# Side-chain changes in a minibinder against a Helicobacter dehydratase

The starting design is an 81-residue minibinder that sits against the strands and adjoining loops of a MaoC domain dehydratase (enoyl-CoA hydratase) from Helicobacter.

Starting design: GLDADRFWAESEEAARKEAEESAAKIRAQVKPGENVEIRIEIEKEEDGFRATIEVFKDGKLIPMSRFFDYEDEGLYQVRIR

Target, possibly one domain of the protein: MLKTYRFADLFEGLEESFSLDLTPQHLQNFSALSGDHNPLHTDPTYAKEKGFKGCVVHGMLHSAYYSTLVGMHLPGKYALFQGIKVAFKNPLYAPANLRVWGKITHCNASFKTIEISAGIDALIGGGGGSYV

Computed backbone of the complex, before any changes:
């Protein structure tokens, strides 16, 4: 559901979250969309040979849900997403249930800018997570 | 509503520089002849620095809404750190 926070509505500590199911079809779709057909993501025999449990979710597919967070939830419609810093802590595997969360940490009226602390947690089977 | 401008920076020098820019934008909104005190505080956080910019008149905090009115549907910038 699209949120419509105007800048005047925002404050430190305002939180939003959502959950989603990441499926093997999502990996296939992302490979097609991005052109990233690295066998680490597409070939379970190759991935297992390299020491992984199976095909590894693209780091950028995992991070794509930060775009959903900013563009739909916190703060939604009026956001101009300017930047993100992420680190990939552990490999993520599909299927996984993910929880995406964010909290406003800073608001600056002079530059009409906010900063958000956010993360993605794997709740079932996924293993991976990212934080900013 | 905002009672202060706040932001994060990686170093104290960067925090002070950006805080001075924020203060300049606030001062540009102050009416000619009106005297205010702009205070900048820089605090160390776990992985960086937090800058806070506040405006006082006669010892009383002036909220940012006195200087900026963002009740419109205009875009605003978002960063994830």
């Amino acid at each position: 559901m699209l949120k419509t926070y105007r800048f005047a509505d925002l404050f430190e500590g305002l939180e939003e979250s959502f959950s989603l199911d990441l499926t093997p079809q999502h990996l296939q779709n992302f490979s097609a969309l991005s052109g990233d057909h690295n066998p680490l993501h597409t070939d379970p025999t190759y991935a297992k040979e390299k020491g992984f449990k199976g095909c590894v979710v693209h780091g950028m597919l995992h991070s794509a849900y930060y775009s959903t967070l900013v563009g739909m939830h916190l703060p939604g419609k009026y956001a101009l997403f300017q930047g993100i810093k992420v680190a990939f802590k552990n490999p993520l595997y599909a299927p996984a249930n993910l929880r995406v969360w964010g909290k406003i940490t800073h608001c600056n009226a002079s530059f009409k800018t906010i900063e958000i602390s956010a993360g993605i947690d794997a709740l079932i089977g996924g293993g991976g997570g990212s934080y900013v | 509503g905002l009672d202060a401008d706040r932001f994060w920076a990686e170093s104290e020098e960067a925090a002070r520089k950006e805080a001075e820019e924020s203060a300049a934008k606030i001062r540009a909104q102050v009416k000619p002849g009106e005297n205010v005190e702009i205070r900048i505080e820089i605090e160390k956080e776990e992985d960086g620095f937090r800058a806070t910019i506040e405006v006082f008149k006669d010892g009383k905090l002036i909220p940012m809404s006195r200087f900026f009115d963002y009740e419109d549907e205009g875009l605003y910038q978002v960063r994830i750190r």

The binder's fourth strand, positions 76 to 80, pairs through its backbone with target residues 78 to 85 on one side and 112 to 116 on the other. Its first strand, its helix and a long loop gather around target residues H106 to F111. All structures and outcomes here are computed predictions, and none has been measured.

Each candidate is built from, and compared with, the current lead: the best design so far.

## Y to I at position 76

What happens when a smaller, branched side chain replaces this strand tyrosine?

Result: The candidate ranks higher and becomes the current lead. Isoleucine gives up a hydrogen bond to the backbone of target Y5 and packing on K112, but keeps the strand pairing and reaches I114. It probably suits the hydrophobic patch around target F7, L10 and P75, and its branched shape favors strands.

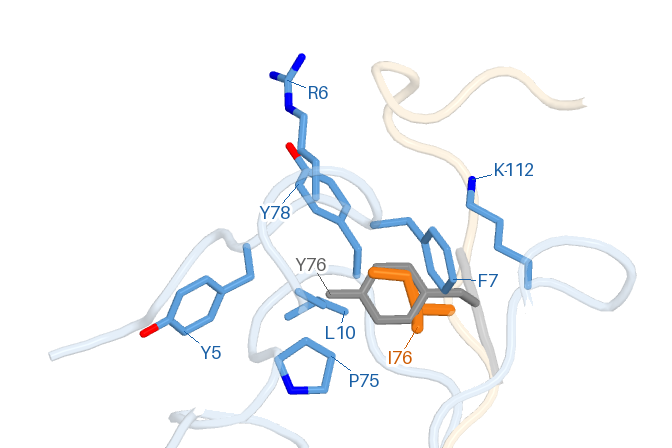
Y to I at position 76, with the old side chain gray, the new one orange and target residues, including F7, L10 and P75, blue. These views use one predicted model apiece and draw its polar contacts as dashes; a bond that most other predictions lack is treated as absent in the text.

## E to L at position 21, Q to R at 77, I to M at 80

How does a helix change combine with two in the fourth strand?

Result: The modelled interaction gets stronger, and all three changes carry forward. Binder L21 still lies against target F111, plausibly a better partner for leucine than for glutamate. Arginine keeps glutamine's contacts, while methionine loses target V70 and V132. No single change can be credited.

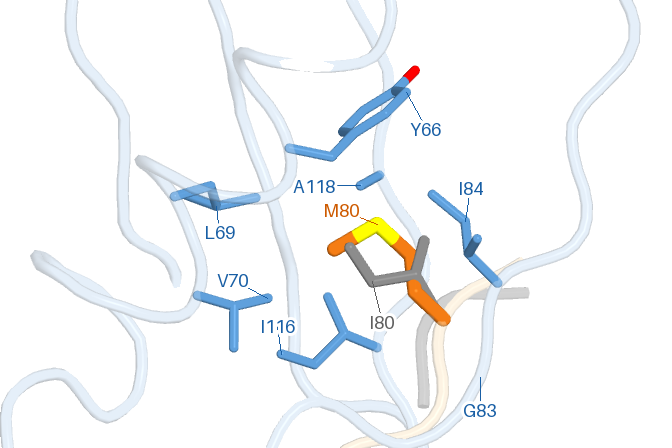
I to M at position 80, among target Y66, V70, I84 and A118.

## D to Y at position 5

Can an aromatic ring stand in for the first strand's aspartate?

Result: This candidate ranks far lower, with no reliable placement on the target. Aspartate hydrogen-bonds to the backbone of target A109 and S110 and to the S110 side chain. A small carboxylate suits such a loop, and tyrosine probably cannot reproduce its geometry.

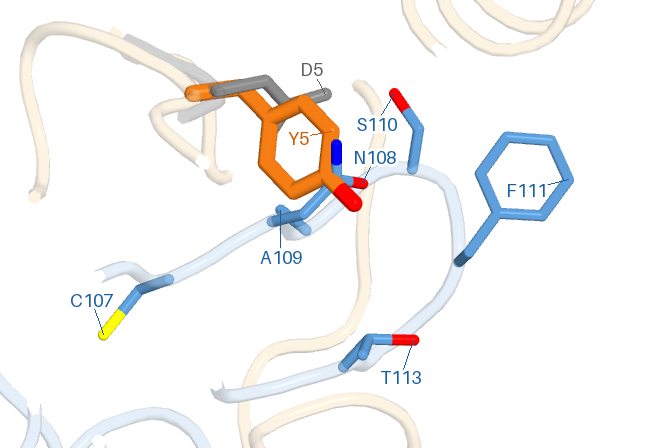
D to Y at position 5, overlaid on the earlier pose beside target N108, A109 and S110.

## L to F at position 2, R to M at 6, R to K at 77

What follows from two changes near the binder's N-terminus and a swap of basic residues?

Result: The modelled interaction gets weaker. Leucine packs against target F7 and C107, whereas phenylalanine only grazes F7 and L10. Positions 6 and 77 keep their contacts. Poorer packing at position 2 is one possible cause, though it is not tested alone.

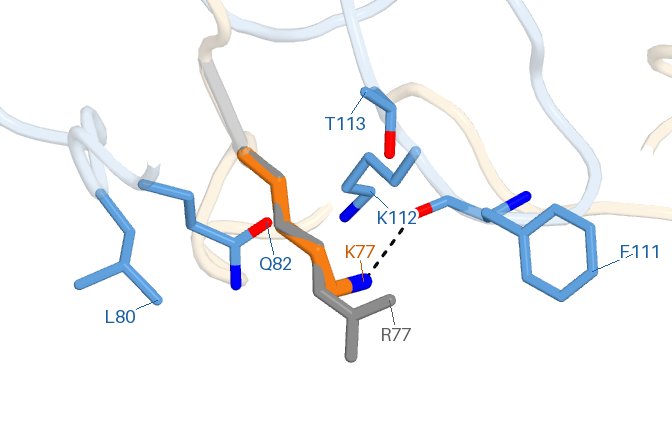
R to K at position 77, near target Q82, F111 and T113.

## F to L at position 68

Does it matter whether this loop residue is aromatic or aliphatic?

Result: Leucine ranks lower. Both side chains touch target A109 and S110, but nearby binder Y70 and E71 lose backbone hydrogen bonds to target A8 and R6. The larger ring may help hold the binder's loop in place.

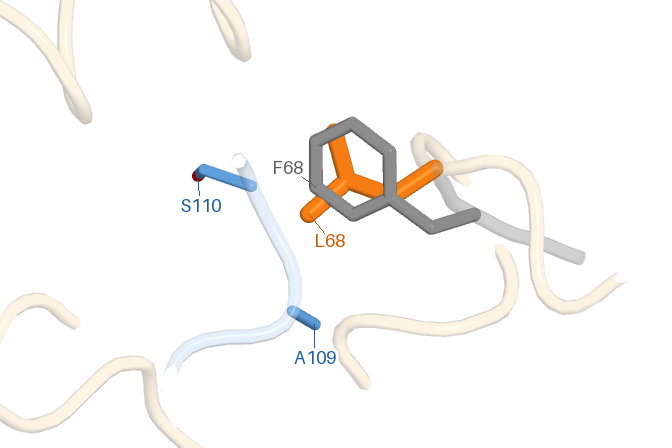
F to L at position 68, against target A109 and S110.

## S to R at position 22

How does a long, charged side chain fare at this helix position?

Result: It ranks far lower, and the binder's position becomes uncertain. In the current lead, serine hydrogen-bonds to target N108 while its backbone bonds to S110. Arginine is probably too bulky for so close an approach.

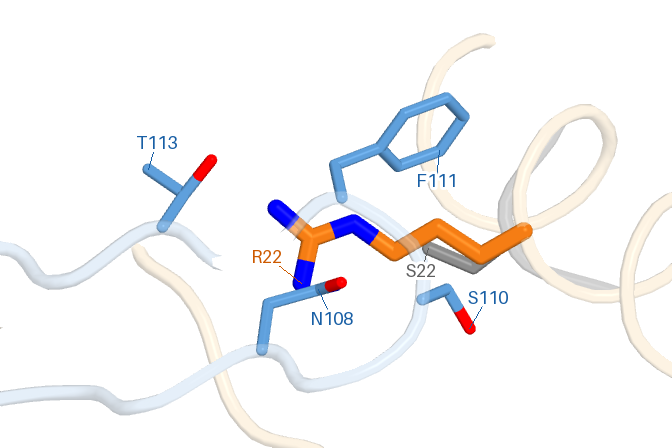
S to R at position 22, overlaid on the earlier pose near target N108, S110 and F111.

## D to S at position 5, E to F at 73, R to W at 81

What if three charged residues give way to a serine and two aromatics?

Result: The candidate ranks far lower and yields no dependable complex. The changes remove the carboxylate that holds target A109 and S110, and the charge that pairs binder E73 with target R6. Binder R81 bonds through its backbone, so tryptophan's effect is harder to judge. Any of the three could contribute.

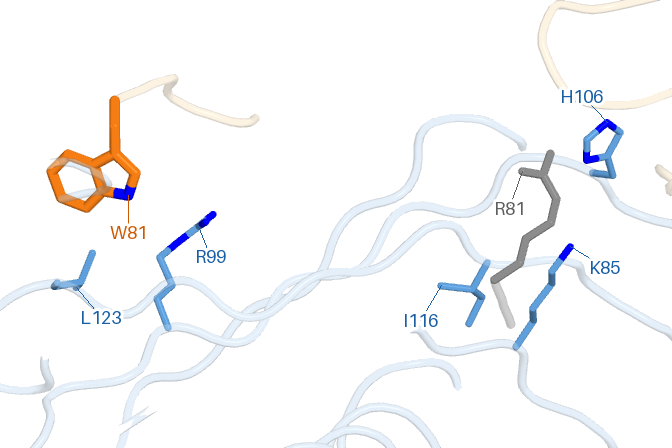
R to W at position 81, overlaid on the earlier pose with target K85, H106 and I116.

## K to F at position 25, F to L at 68, L to I at 75

How does a new ring on the helix work alongside two hydrophobic loop swaps?

Result: Together they weaken the modelled interaction. Positions 25 and 68 keep their packing partners, while position 75 retains target L80 but loses Y78. Leucine at 68 already ranks lower alone, so the other changes need not be responsible.

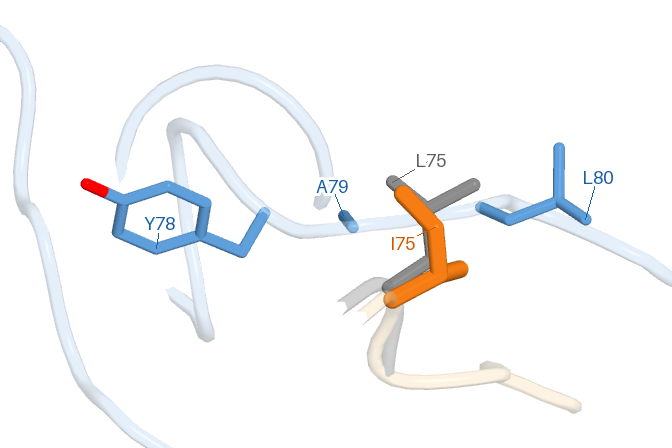
L to I at position 75, beside target Y78, A79 and L80.

## D to Y at position 5, R to K at 77

What does tyrosine in the first strand do when paired with lysine in the fourth?

Result: The pair ranks far lower, leaving no trustworthy pose. Tyrosine alone does the same, so losing aspartate's hydrogen bonds to target A109 and S110 is the likeliest explanation.

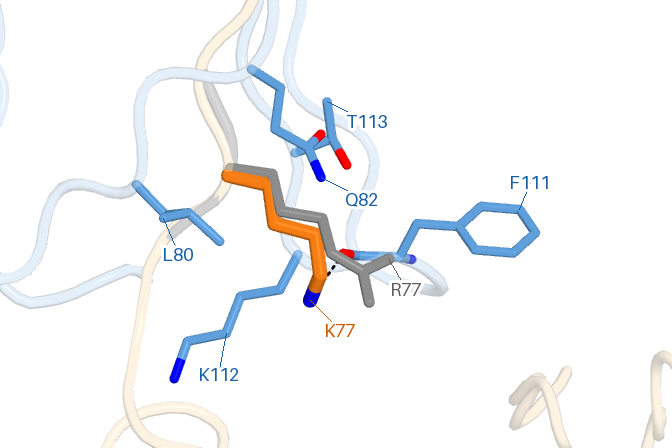
R to K at position 77, with target Q82, K112 and T113.

## F to W at position 7, R to H at 50, D to E at 72

Are these aromatic, basic and acidic residues interchangeable with their relatives?

Result: The modelled interaction gets much weaker, and the binder shifts. Tryptophan packs against target N108 and F111, where phenylalanine only brushes H106 and N108. However, histidine keeps a hydrogen bond to target H106 without arginine's salt bridge to E12 or bond to the T105 backbone. Position 72 also loses its salt bridge to target K112. These polar losses may outweigh the added packing.

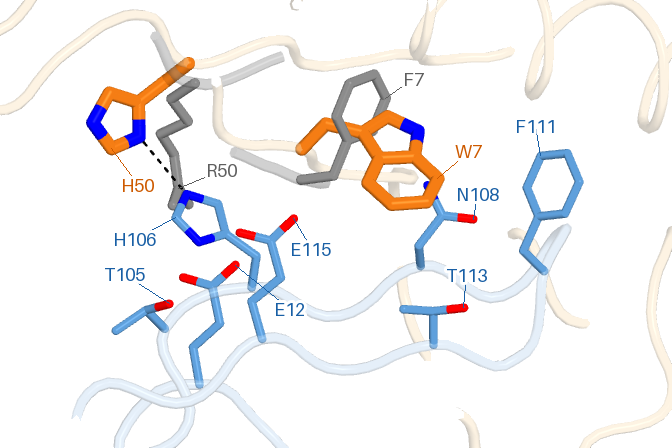
R to H at position 50 and F to W at position 7, near target E12, H106, N108 and F111.

## Y to G at position 70, M to I at 80

What comes of removing a loop side chain while restoring the strand's original isoleucine?

Result: This candidate ranks higher and takes over as the current lead. Isoleucine keeps methionine's partners and adds target V70 and I116, suggesting a better fit in that hydrophobic pocket. Glycine loses tyrosine's packing but makes backbone hydrogen bonds with target F7 and A8, perhaps helped by its flexibility. The two effects cannot be separated.

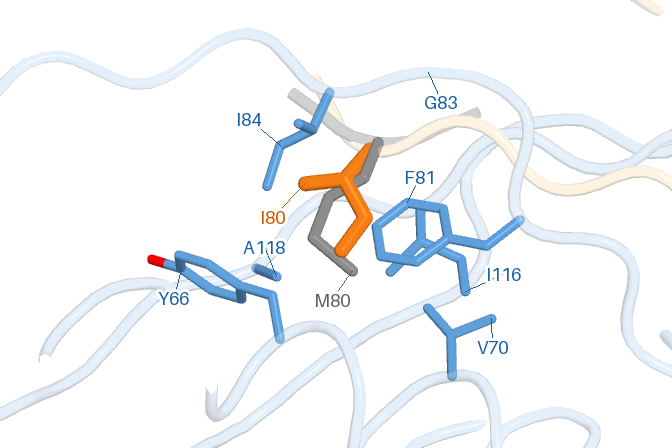
M to I at position 80, among target Y66, V70, F81 and I116.

## D to Q at position 5, I to F at 76, V to I at 78

How does the interface respond to three larger strand residues?

Result: The design ranks far lower, and no convincing arrangement emerges. Glutamine lacks the charge and short reach that aspartate brings to target S110. Binder I76 and V78 already pack against target P75 and I114, so extra bulk might also crowd the strand.

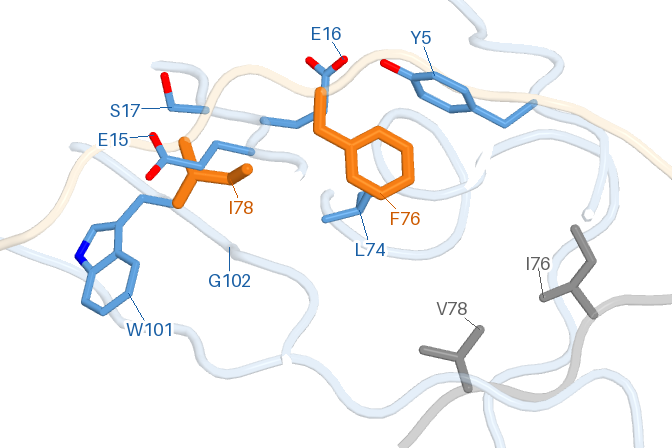
I to F at position 76 and V to I at position 78, overlaid on the earlier pose with target Y5, L74 and W101.

## E to L at position 71

What happens when this acidic loop residue turns hydrophobic?

Result: The modelled interaction gets stronger, making this the current lead. Glutamate touches target A8 and bonds through its backbone to target R6. Leucine instead nestles against target F7, A109 and K112, and binder F7 gains packing on target N108 and F111. Burying more nonpolar surface plausibly outweighs the backbone bonds that binder G70 loses.

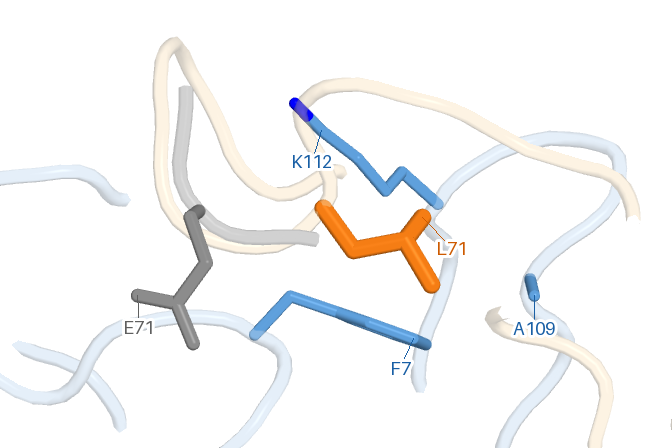
E to L at position 71, with the old binder overlaid on the new pose beside target F7, A109 and K112.

## D to Y at position 5, alongside G70 and L71

Does tyrosine behave differently now that the binder's long loop has changed?

Result: Again it ranks far lower, and the binder cannot be placed with confidence. Aspartate's hydrogen bonds to target A109 and S110 persist in the current lead, and the new loop packing apparently cannot replace them.

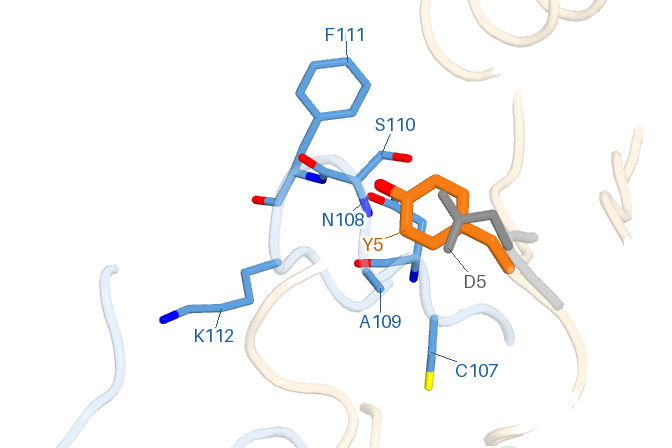
D to Y at position 5, overlaid on the earlier pose near target N108, A109 and S110.

## R to E at position 6, R to I at 81

What is the effect of making one arginine acidic and another hydrophobic?

Result: The candidate ranks far lower, with its pose unresolved. Binder R6 forms a salt bridge with target E12 and rests against H106, so glutamate there probably brings repulsion. Binder R81 pairs with target I116 through the backbone, and its replacement's share is unknown.

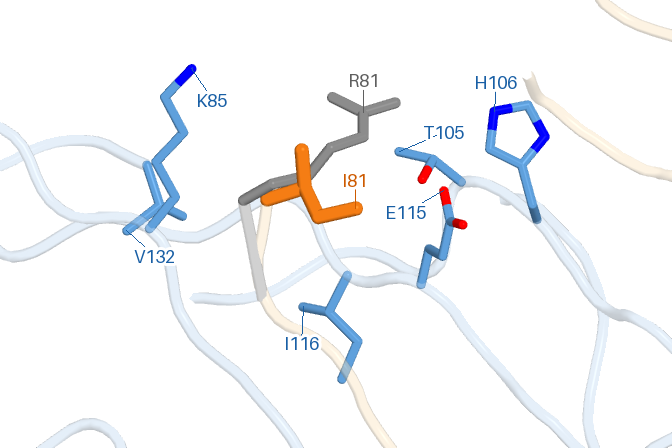
R to I at position 81, near target K85, E115 and I116.

## R to Y at position 50, L to Q at 71, R to K at 77

How do a strand tyrosine, a polar loop residue and a lysine fare together?

Result: The modelled interaction gets much weaker. Tyrosine still touches target H106 but loses arginine's salt bridge to E12 and hydrogen bonds to T105 and H106. Glutamine makes no lasting contact in place of leucine's packing. Lysine preserves the contacts at 77, which points toward the other two changes.

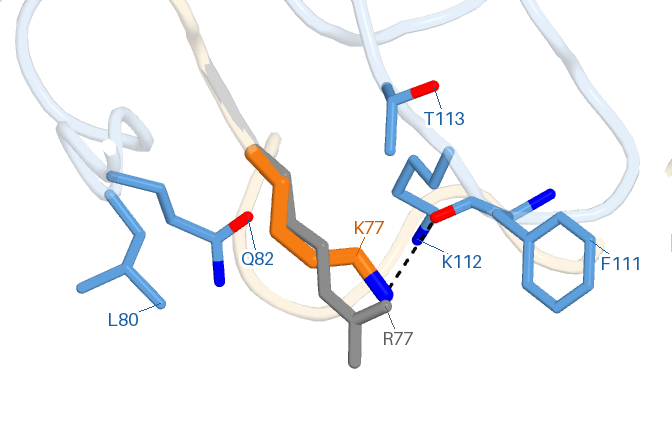
R to K at position 77, beside target Q82, F111 and T113.

## D to G at position 5, G to M at 74, L to G at 75

What happens when glycine enters two positions and leaves a third?

Result: This combination ranks far lower and has no credible placement. Glycine can supply neither aspartate's bonds to target A109 and S110 nor leucine's packing on target Y78 and L80. Methionine replaces a glycine that only skims the target, and might restrict the loop. The individual costs remain unclear.

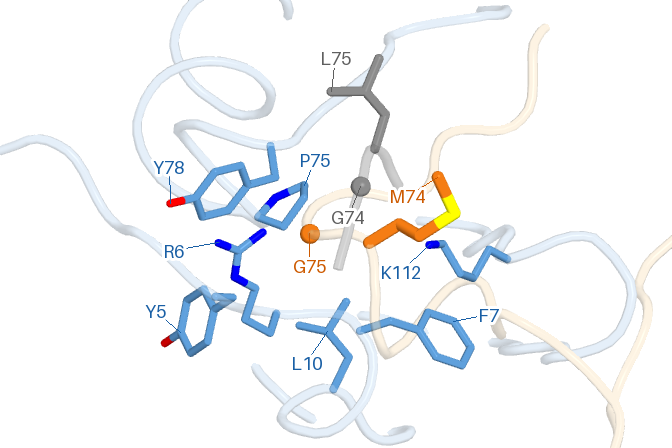
L to G at position 75 and G to M at position 74, overlaid on the earlier pose near target R6, Y78 and K112.

## The final design

The best design is the candidate made by changing E to L at position 71. It ranks far higher than the start, has a confidently predicted interface, and carries the new residues L21, G70, L71, I76 and R77.

Final sequence: GLDADRFWAESEEAARKEAELSAAKIRAQVKPGENVEIRIEIEKEEDGFRATIEVFKDGKLIPMSRFFDGLDEGLIRVRIR

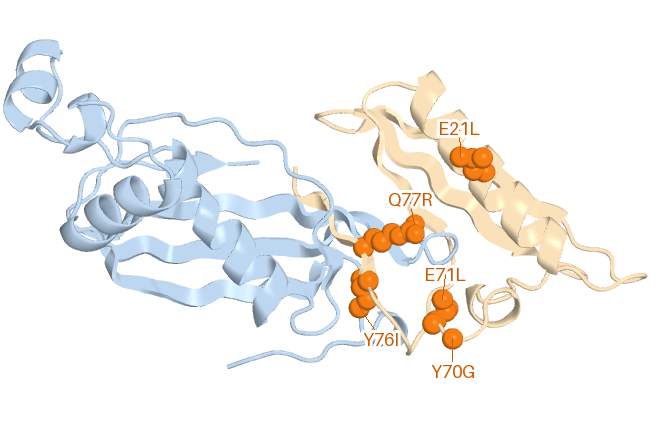
The final complex, with the target pale blue, the binder pale orange and side chains that differ from the start as orange spheres.

## What this target wants from a binder

The predictions favor a strand paired with the target along both edges, with branched hydrophobic residues at binder positions 76, 78 and 80. Of these, only I76 is supported by a change made alone. In the preceding loop, they favor aromatic F68 and hydrophobic L71 against target A109 and its neighbors.

They also favor precise polar contacts: aspartate at binder position 5 for the target's A109 and S110, and a small serine at 22. Arginines at 6 and 50 appear to suit target E12 and H106, although that evidence comes from combined changes.

The changes to avoid are bulk at positions 5 and 22, leucine at 68 and, more tentatively, loss of positive charge near target E12. Every candidate that replaces binder D5 ranks far lower.